# Fitting a minibinder to a cobinamide guanylyltransferase

How do you cover a greasy protein surface that has charges scattered around it? Nonpolar side chains must fit closely, while charged ones need either a partner or access to water. That is the problem facing this 66-residue minibinder, whose target is GTP–adenosylcobinamide-phosphate guanylyltransferase from Alphaproteobacteria. Every structure here is modelled, and every binding outcome is predicted from those models rather than measured.

Target sequence: MTGFSALVLAGSRGGADPVADYAGVPHKALIRLEGRTLLARVVEALREAGASRIAVIGGHPDVRAEAARLGVEPLDEAAGPSLSVLAGARSVGTPLLVTTADHALLDAAWVRRFLDDTPAGLDVAALVASRAAVEAAAPTTQRTWLRLSDGDWSGCNLFYLANDRALAVIDLWRRVEAERKRPWKMAQILGPGMLLRYATRRLSLRDAAIRLGRLAGVNAAIVETPYGLASVDVDKPADLDLVRRIVGEA

Starting binder: EEEFEKLYRALMEEVEDPEDAKKLKRLYEKSESGDSNDFSDFAYDFVYGLLKVFFFYYFDDDDFFN

The predicted pose of the binder on its target:
């Protein structure tokens, strides 16, 4: 019965967005699926799951107009995704569920299951799906897998920040993000121990989450979803075609 | 290049299993000789894989790294 706020990322990277161009809309969050924008679908799923406060981070004026129509708080983008989430978390508070506007098939049941499966006492949880679950639900999907000692994994862009200590993870992400053009620097920040385990096929998904949490000084874990569709988002034209087929739009 | 070697040395300081040491040494030597980019590609795959699972907002690798 713990209340939570939600933060939806709908920022712009600058430049062309091929899936928005493909769909003929000014921002991918405004793509329509069964008559509703992707943003609306995400907001409605979060409301159904019990979010007490919902904010949308996005600088695009049409995205902000859609947020207003949906009755949710529009928040400005900061200088990057990590700083945007940090500012949003400070604005709406923890416990906080963070997701993206292109999470087209988001279902309240998936959100509720995630929260139910998250152990008490965690500071941060990230939702993930196994390759088996994803391929069973979406057999034609084409995606890059995180290949670890315990299997192949996909992220689900759903994160739970239980308290203010969780914000330290955002600082870690900010440090990594600052080095985005220098993979060697990013690997150094993440540490040689994790890279060694990855190199020797001894890094499990559970270990990775725990070790990332330790780097940030927080208690972190992953939560595995049985819902393979939770990993599906809309990033490329093929993704949009896939989600339209799944919902029966043609 | 100096950061590439520093990372390798840090890894070798941590390794306890002789088989792990052999694997890492082979990857590094191939990259050092110019025969392949295996160690560089390996570090990239590690970082990229973690970002795709644990980072907010970045699902388009080309945009993030470009």
């Amino acid at each position: 019965m713990t209340g939570f706020s939600a933060l939806v990322l709908a920022g712009s990277r600058g430049g062309a967005d091929p899936v928005a161009d493909y769909a003929g809309v000014p921002h991918k969050a405004l793509i329509r699926l069964e008559g509703r924008t992707l943003l609306a679908r995400v907001v409605e799923a979060l409301r159904e799951a019990g979010a007490s406060r919902i904010a949308v981070i996005g600088g695009h004026p049409d995205v902000r107009a859609e947020a207003a129509r949906l009755g949710v708080e529009p928040l400005d983008e900061a200088a990057g995704p990590s700083l945007s989430v940090l500012a949003g978390a400070r604005s709406v508070g923890t416990p906080l569920l963070v997701t993206t506007a292109d999470h087209a098939l988001l279902d309240a049941a998936w959100v509720r299951r995630f929260l139910d499966d998250t152990p008490a006492g965690l500071d941060v949880a990230a939702l993930v799906a196994s390759r088996a679950a994803v391929e069973a639900a979406a057999p034609t999907t084409q995606r890059t897998w995180l290949r670890l000692s315990d299997g192949d994994w996909s992220g689900c862009n759903l994160f739970y920040l239980a308290n203010d200590r969780a914000l330290a993870v955002i600082d870690l992400w900010r440090r990594v993000e600052a080095e985005r053009k220098r993979p060697w620097k990013m690997a150094q920040i993440l540490g040689p121990g994790m890279l060694l385990r990855y190199a020797t096929r001894r890094l499990s998904l559970r270990d990775a989450a725990i070790r990332l949490g330790r780097l940030a000084g927080v208690n972190a874990a992953i939560v595995e979803t049985p819902y393979g569709l939770a990993s599906v988002d809309v990033d490329k034209p093929a993704d949009l075609d896939l989600v339209r087929r799944i919902v029966g739009e043609a | 290049e100096e950061e590439f070697e520093k990372l390798y040395r840090a890894l070798m300081e941590e390794v306890e299993d002789p088989e792990d040491a052999k694997k890492l040494k082979r990857l590094y030597e191939k990259s050092e000789s110019g025969d392949s980019n295996d160690f560089s590609d390996f570090a990239y795959d590690f970082v990229y894989g973690l970002l795709k699972v644990f980072f907010f907002y970045y699902f388009d690798d080309d945009d993030f790294f470009n």

Each trial edits the working design, the best binder so far, and is compared with it. Residues numbered above 66 belong to the target, and lower numbers belong to the binder unless stated otherwise.

## p.Leu11Glu, p.Phe42Leu and p.Asn66Asp

Does this variant hold onto the target as well as before? Yes, about as well in the prediction, and the starting design stays.

In helix 1, Glu11 gives up leucine's packing on Pro192 and Leu195 but forms salt bridges with Arg197 and Arg202, perhaps an even trade. In helix 3, the smaller Leu42 keeps only Tyr198, while terminal Asp66 loses a backbone hydrogen bond to Lys181.

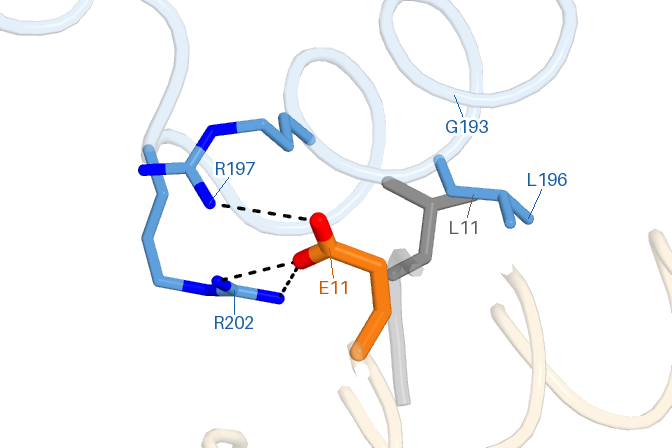
The p.Leu11Glu site near Leu196, Arg197 and Arg202, with the old side chain gray (overlaid on the new pose), the new one orange and target residues blue. In every panel, a dashed line is a polar contact in that particular model; some don't hold up in repeat predictions, and the text doesn't count them.

## p.Ser40Arg, p.Phe55Gly and p.Asp61Lys

What would you anticipate from these edits? A predicted improvement, and all three are carried forward.

Loop residue Gly55 gives up phenylalanine's packing on Trp173 and Val176, and neither Arg40 nor Lys61 makes a lasting contact. Glu3 gains contacts with Pro183 and Trp184. Glycine may let the loop settle differently, but the contacts offer no clear explanation.

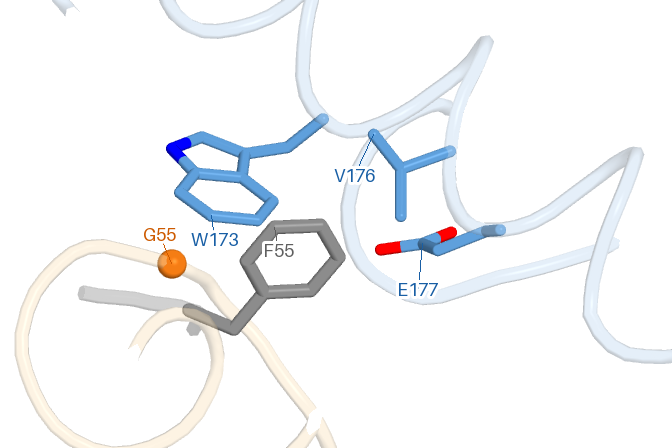
The p.Phe55Gly site beside Trp173, Val176 and Glu177.

## p.Glu14Gln, p.Leu50Arg and p.Phe59Leu

How do these edits alter the interaction? It is predicted to be greatly diminished, and they are dropped.

The model finds no reliable way to place this binder. Leu50, in helix 3, had rested against Trp173 and Met194, where burying arginine's charge would plausibly be costly. Glu14's contacts with Pro192 and Gly193 may also matter.

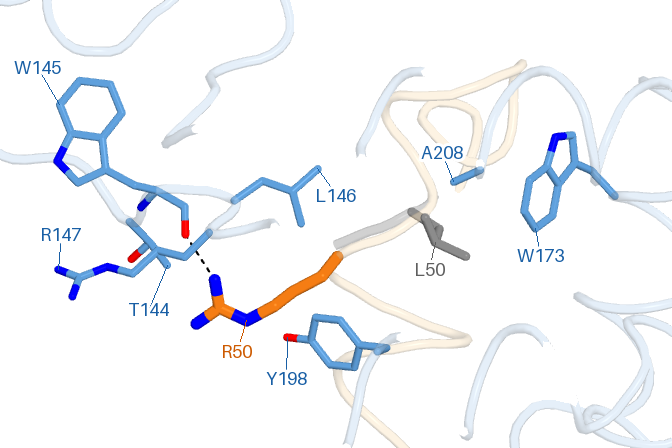
The p.Leu50Arg site with Leu146, Trp173 and Tyr198.

## p.Phe42Leu and p.Phe56Pro

Does this pair strengthen or weaken the complex? It strengthens the modelled complex and joins the working design.

Leu42 keeps Tyr198 and Ala199 but releases Leu195. Phe56 had reached into a nonpolar pocket including Val85, Phe159 and Ile170, whereas Pro56 sits against Ser82, Val85 and Trp173. Proline may usefully stiffen the loop, though its effect is not isolated.

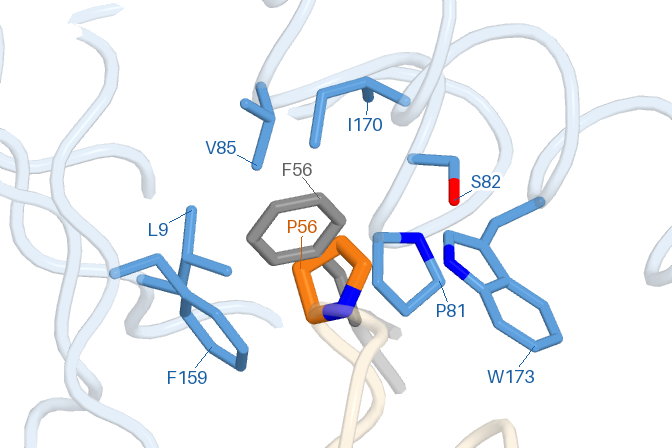
The p.Phe56Pro site with Ser82, Val85, Phe159 and Trp173.

## p.Glu3Val and p.Leu51Pro

Are these edits deleterious to binding? Yes, by prediction, so neither is kept.

Near the start of helix 1, Val3 loses glutamate's salt bridge to Arg182 and its packing on Trp184. Pro51 still touches Trp173, but proline lacks a backbone NH and may distort helix 3.

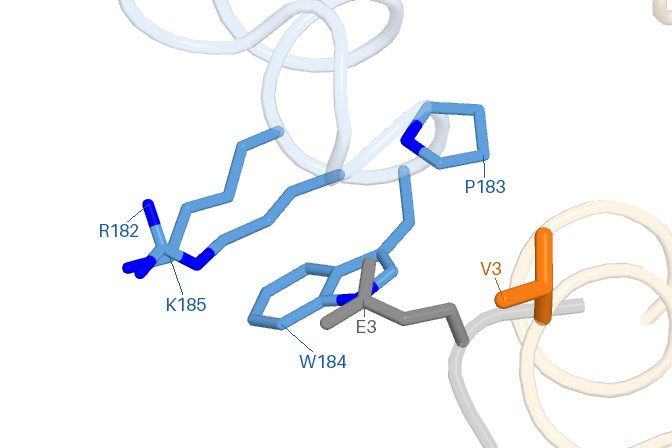
The p.Glu3Val site beside Arg182, Pro183 and Trp184.

## p.Glu3Asp and p.Leu11Val

Do these edits tend to improve or spoil binding? They improve predicted binding, and both are adopted.

Asp3 preserves the Arg182 salt bridge and adds a backbone hydrogen bond to Gln188. Val11 adds Pro192 to its contacts with Leu195 and Leu196, and Leu7 picks up Ala187 and Gln188. The shorter side chains may let helix 1 sit more snugly.

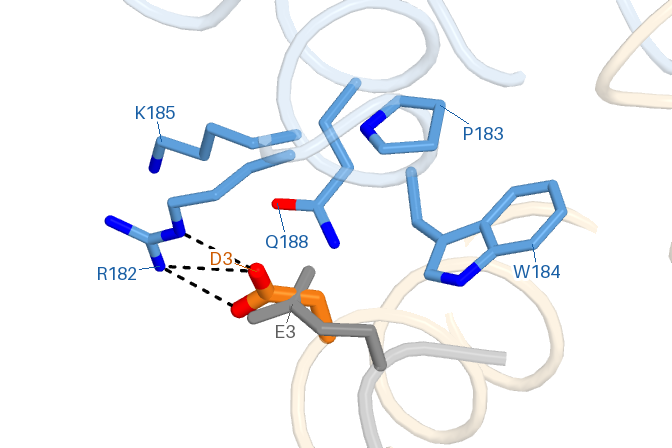
The p.Glu3Asp site with Arg182, Trp184 and Gln188.

## p.Val11Ile, p.Phe59Trp and p.Phe64Tyr

Does this variant hold on as well as before? No, it is expected to hold less well, and it is set aside.

Ile11 keeps valine's partners, and loop residue Trp59 adds Gly80. In helix 4, Tyr64 loses its Met186 contact and a backbone hydrogen bond to Arg180. Tyrosine's hydroxyl may suit that spot poorly, but all three edits add bulk.

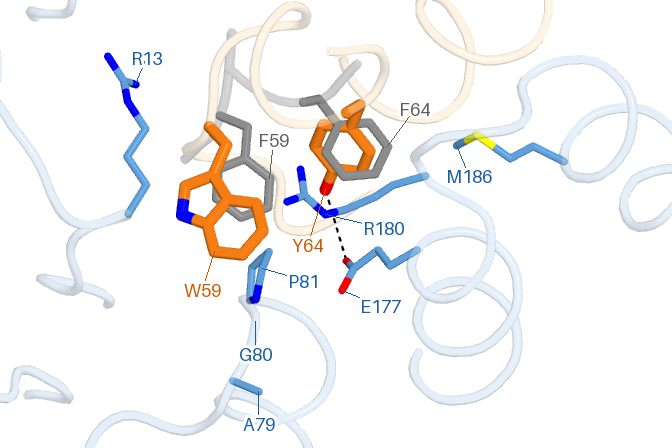
The p.Phe64Tyr and p.Phe59Trp sites with Pro81, Glu177, Arg180 and Met186.

## p.Phe4Arg, p.Ser31Met, p.Lys52Gln and p.Tyr58Asp

What outcome would you expect here? An improvement in computed binding, so all four enter the working design.

Arg4 still lies against Trp184, now joined by Met31 from helix 2. Gln52 hydrogen-bonds to the Gly155 backbone, which lysine only grazed. Loop residue Asp58 trades aromatic packing for a backbone hydrogen bond to the target's Arg13 and a salt bridge to its Lys28. Together these gains apparently outweigh placing Asp58 near the like charges of Asp102, Asp233 and Asp235.

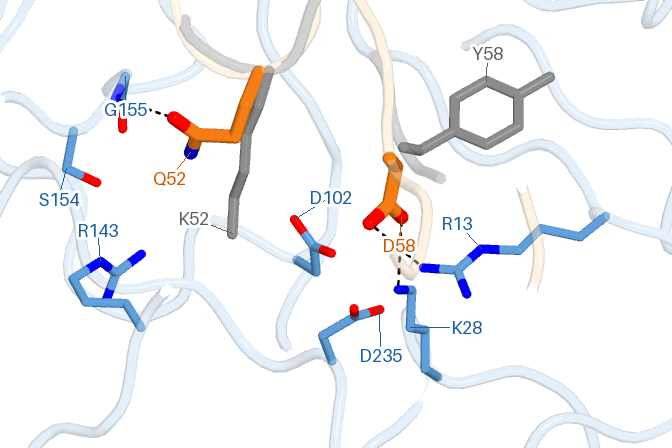
The p.Tyr58Asp and p.Lys52Gln sites with the target's Arg13, Lys28, Gly155 and Asp235.

## p.Asp20Glu and p.Gln52Asn

How does this pair change the interaction? It sharply diminishes the predicted interaction and is discarded.

In helix 2, Glu20 pairs with Arg197, abandoning aspartate's contacts with Thr200 and Arg202. The shorter Asn52 loses the hydrogen bond to Gly155. Both edits preserve chemistry, which suggests that reach matters at one or both sites.

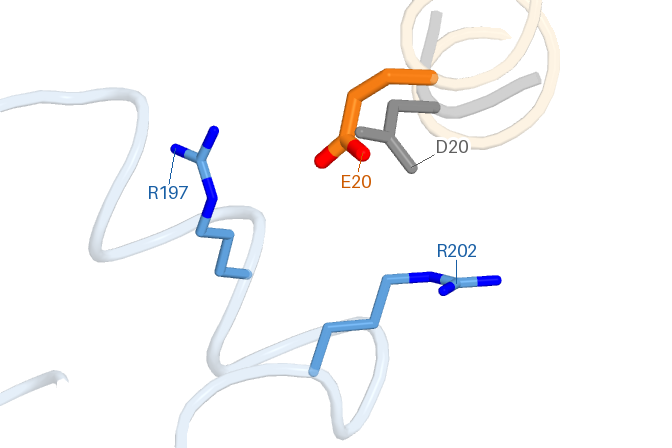
The p.Asp20Glu site near Arg197 and Arg202, with the old binder overlaid on the new pose.

## p.Ala43Val, p.Tyr57Ser and p.Phe59Ile

Is the complex stronger or weaker with these edits? Stronger in the model, and all three are kept.

Val43, in helix 3, adds Leu195 to alanine's Trp184 contact, plausibly filling a small gap. Ser57 sheds tyrosine's packing and its hydrogen bonds to Ser82 and Trp173, while Ile59 touches little. Pro56 gains Pro81 and Ser82, so a slimmer loop may seat better.

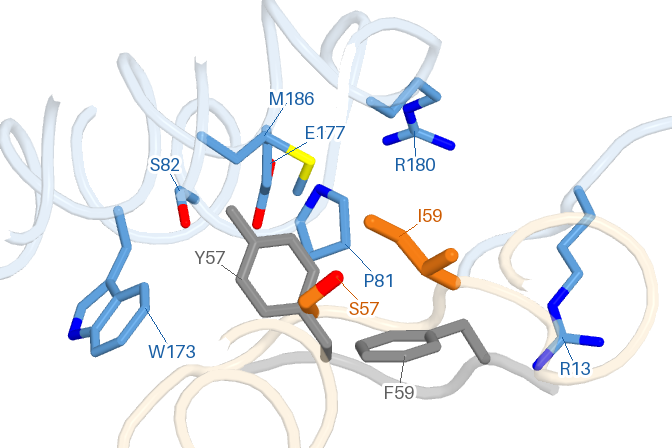
The p.Tyr57Ser and p.Phe59Ile sites with Pro81, Ser82, Trp173 and Glu177.

## p.Leu7Lys, p.Val11Tyr, p.Phe46His and p.Phe64Tyr

Do these edits harm binding? Yes, the predicted harm is large, and the working design is unchanged.

The binder shifts position. Lys7 loses leucine's packing on Trp184, Ala187 and Leu195, and Tyr11 has no lasting partner. In helix 3, His46 loses Ala187 and Leu190, while Tyr64 moves from Pro183 and Met186 to Glu177 and Arg180. Adding polarity at several greasy sites probably undermines the fit.

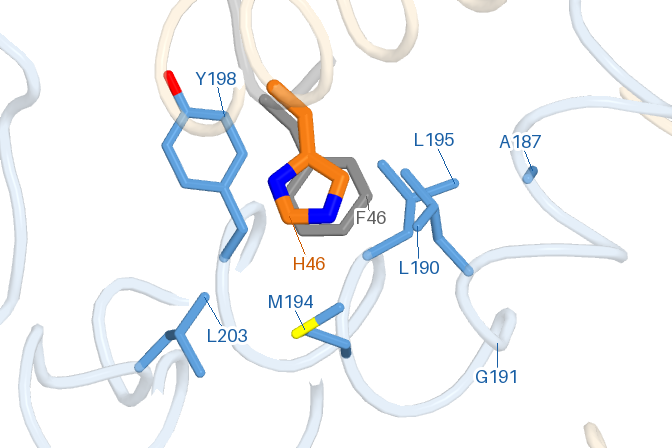
The p.Phe46His site with Leu190, Met194, Leu195 and Tyr198.

## p.Lys6Glu, p.Phe46Trp, p.Asp60Thr and p.Phe64Leu

Would these edits improve binding or spoil it? They seem to do neither in the prediction, and are not adopted.

Glu6, Trp46 and Leu64 keep their predecessors' partners, suggesting some latitude in hydrophobic shape at 46 and 64. Thr60 loses a salt bridge to the target's Arg13, perhaps offset by a new one between Asp58 and Arg180.

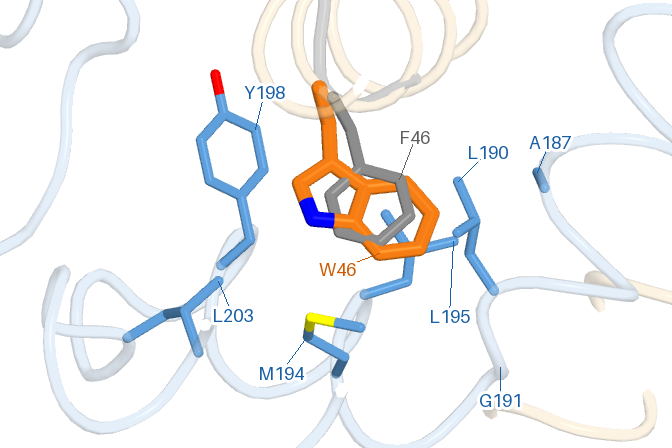
The p.Phe46Trp site with Leu190, Met194, Leu195 and Tyr198.

## p.Leu7Ala and p.Asp45Glu

Does the binder hold on as well with this pair? No, its predicted grip is far weaker, and both edits are dropped.

Ala7 loses Ala187, Gln188 and Leu195, the binder shifts, and the Asp3–Arg182 salt bridge breaks, although Glu45 gains a hydrogen bond to Tyr198. Both replacements of Leu7 have accompanied a shifted pose, suggesting that it anchors helix 1.

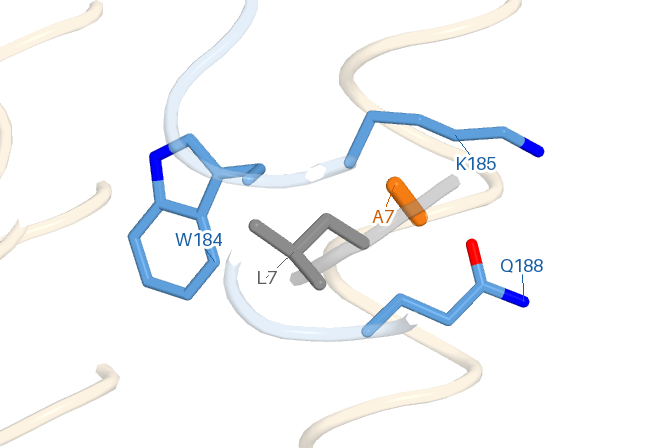
The p.Leu7Ala site with Trp184, Lys185 and Gln188, with the old binder overlaid on the new pose.

## p.Arg4Phe, p.Asp20Gln, p.Val43Ile and p.Leu50Val

What would you anticipate from this combination? A decline in modelled binding, so it is not kept.

Phe4 retains Trp184 and Val50 gains nonpolar neighbours, but neutral Gln20 cannot form the Arg202 salt bridge. Ile43, Met31 and Phe39 all lose Trp184. These losses may outweigh the extra packing at position 50.

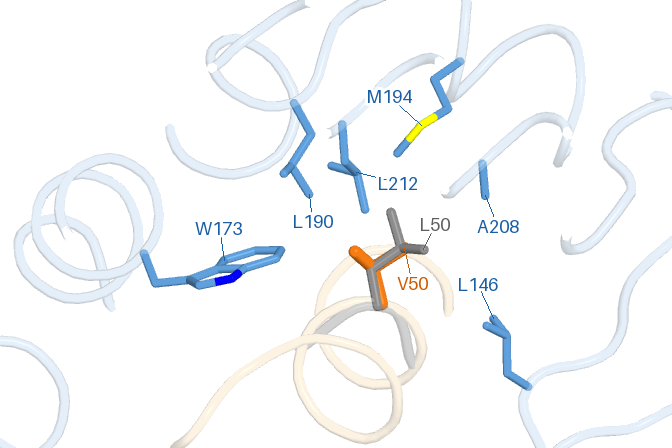
The p.Leu50Val site with Trp173, Leu190, Met194 and Leu212.

## p.Arg40Met, p.Tyr44His, p.Val47Phe and p.Lys61Glu

How is the interaction affected by these edits? It is predicted to be diminished, and the working design stands.

Along helix 3, Met40 swaps Trp184 for Pro183, and His44 loses tyrosine's hold on both. Phe47 adds Leu190, and Glu61 still hydrogen-bonds to Thr144. Arg4 also loses Trp184, so poorer packing around that ring is a plausible cause.

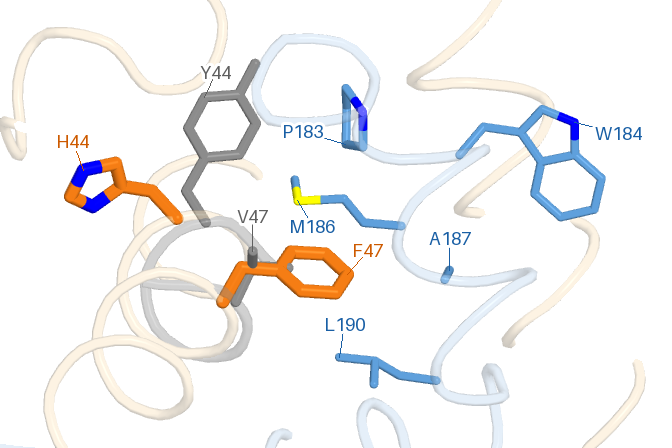
The p.Val47Phe and p.Tyr44His sites with Pro183, Trp184, Met186 and Leu190.

## p.Asp35Glu, p.Leu50Thr and p.Leu51Thr

Do these edits strengthen or weaken the complex? Neither, by prediction, and they are left out.

Loop position 35 stays clear of the target. Thr50 exchanges Met194 for Leu190, and Thr51 keeps Trp173 but loses Val176. Small, uncharged polar side chains appear tolerable here.

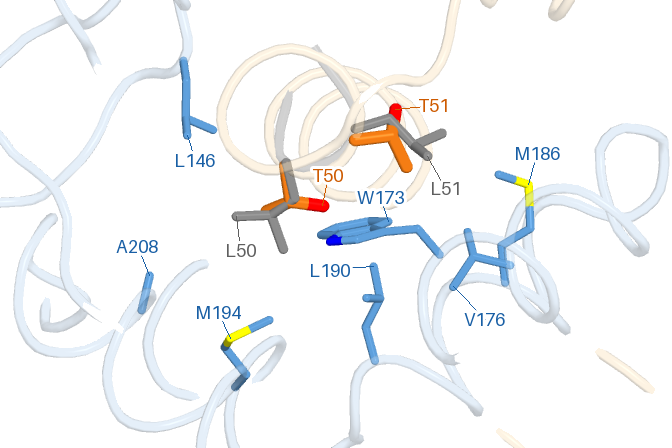
The p.Leu50Thr and p.Leu51Thr sites with Trp173, Val176, Leu190 and Met194.

## The resulting binder

The best design is the one completed by p.Ala43Val, p.Tyr57Ser and p.Phe59Ile. Its predicted binding is far better than the starting binder's, and its interface is modelled with confidence.

Final binder: EEDREKLYRAVMEEVEDPEDAKKLKRLYEKMESGDSNDFRDLVYDFVYGLLQVFGPSDIDKDDFFN

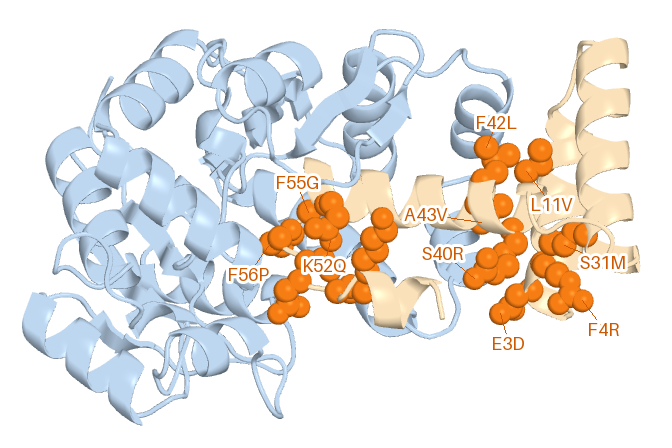
The whole final complex, with the target pale blue, the binder pale orange and side chains that differ from the start as orange spheres.

## What this target wants

Because the edits came in groups, preferences at single positions are inferences. The predictions favor a nonpolar core against the target's Trp184–Ala199 stretch: leucine at 7, valine at 11 and 43, and a large hydrophobic ring at 46. Arg4, Met31, Phe39, Arg40 and Tyr44 complete the packing around Trp184. Phe54, never edited, lies among Trp173, Leu205, Leu212 and Ile222.

At the edges, the models favor aspartate at 3 for Arg182, aspartate at 20 for Arg202, and glutamine at 52. They prefer a slim loop from 55 to 59, with proline at 56, and phenylalanine or leucine at 64.

The predictions argue against shrinking or charging Leu7, putting arginine at 50, proline at 51 or tyrosine at 64, and stripping contacts from Trp184. Even a conservative edit deserves care where a polar contact depends on side-chain length.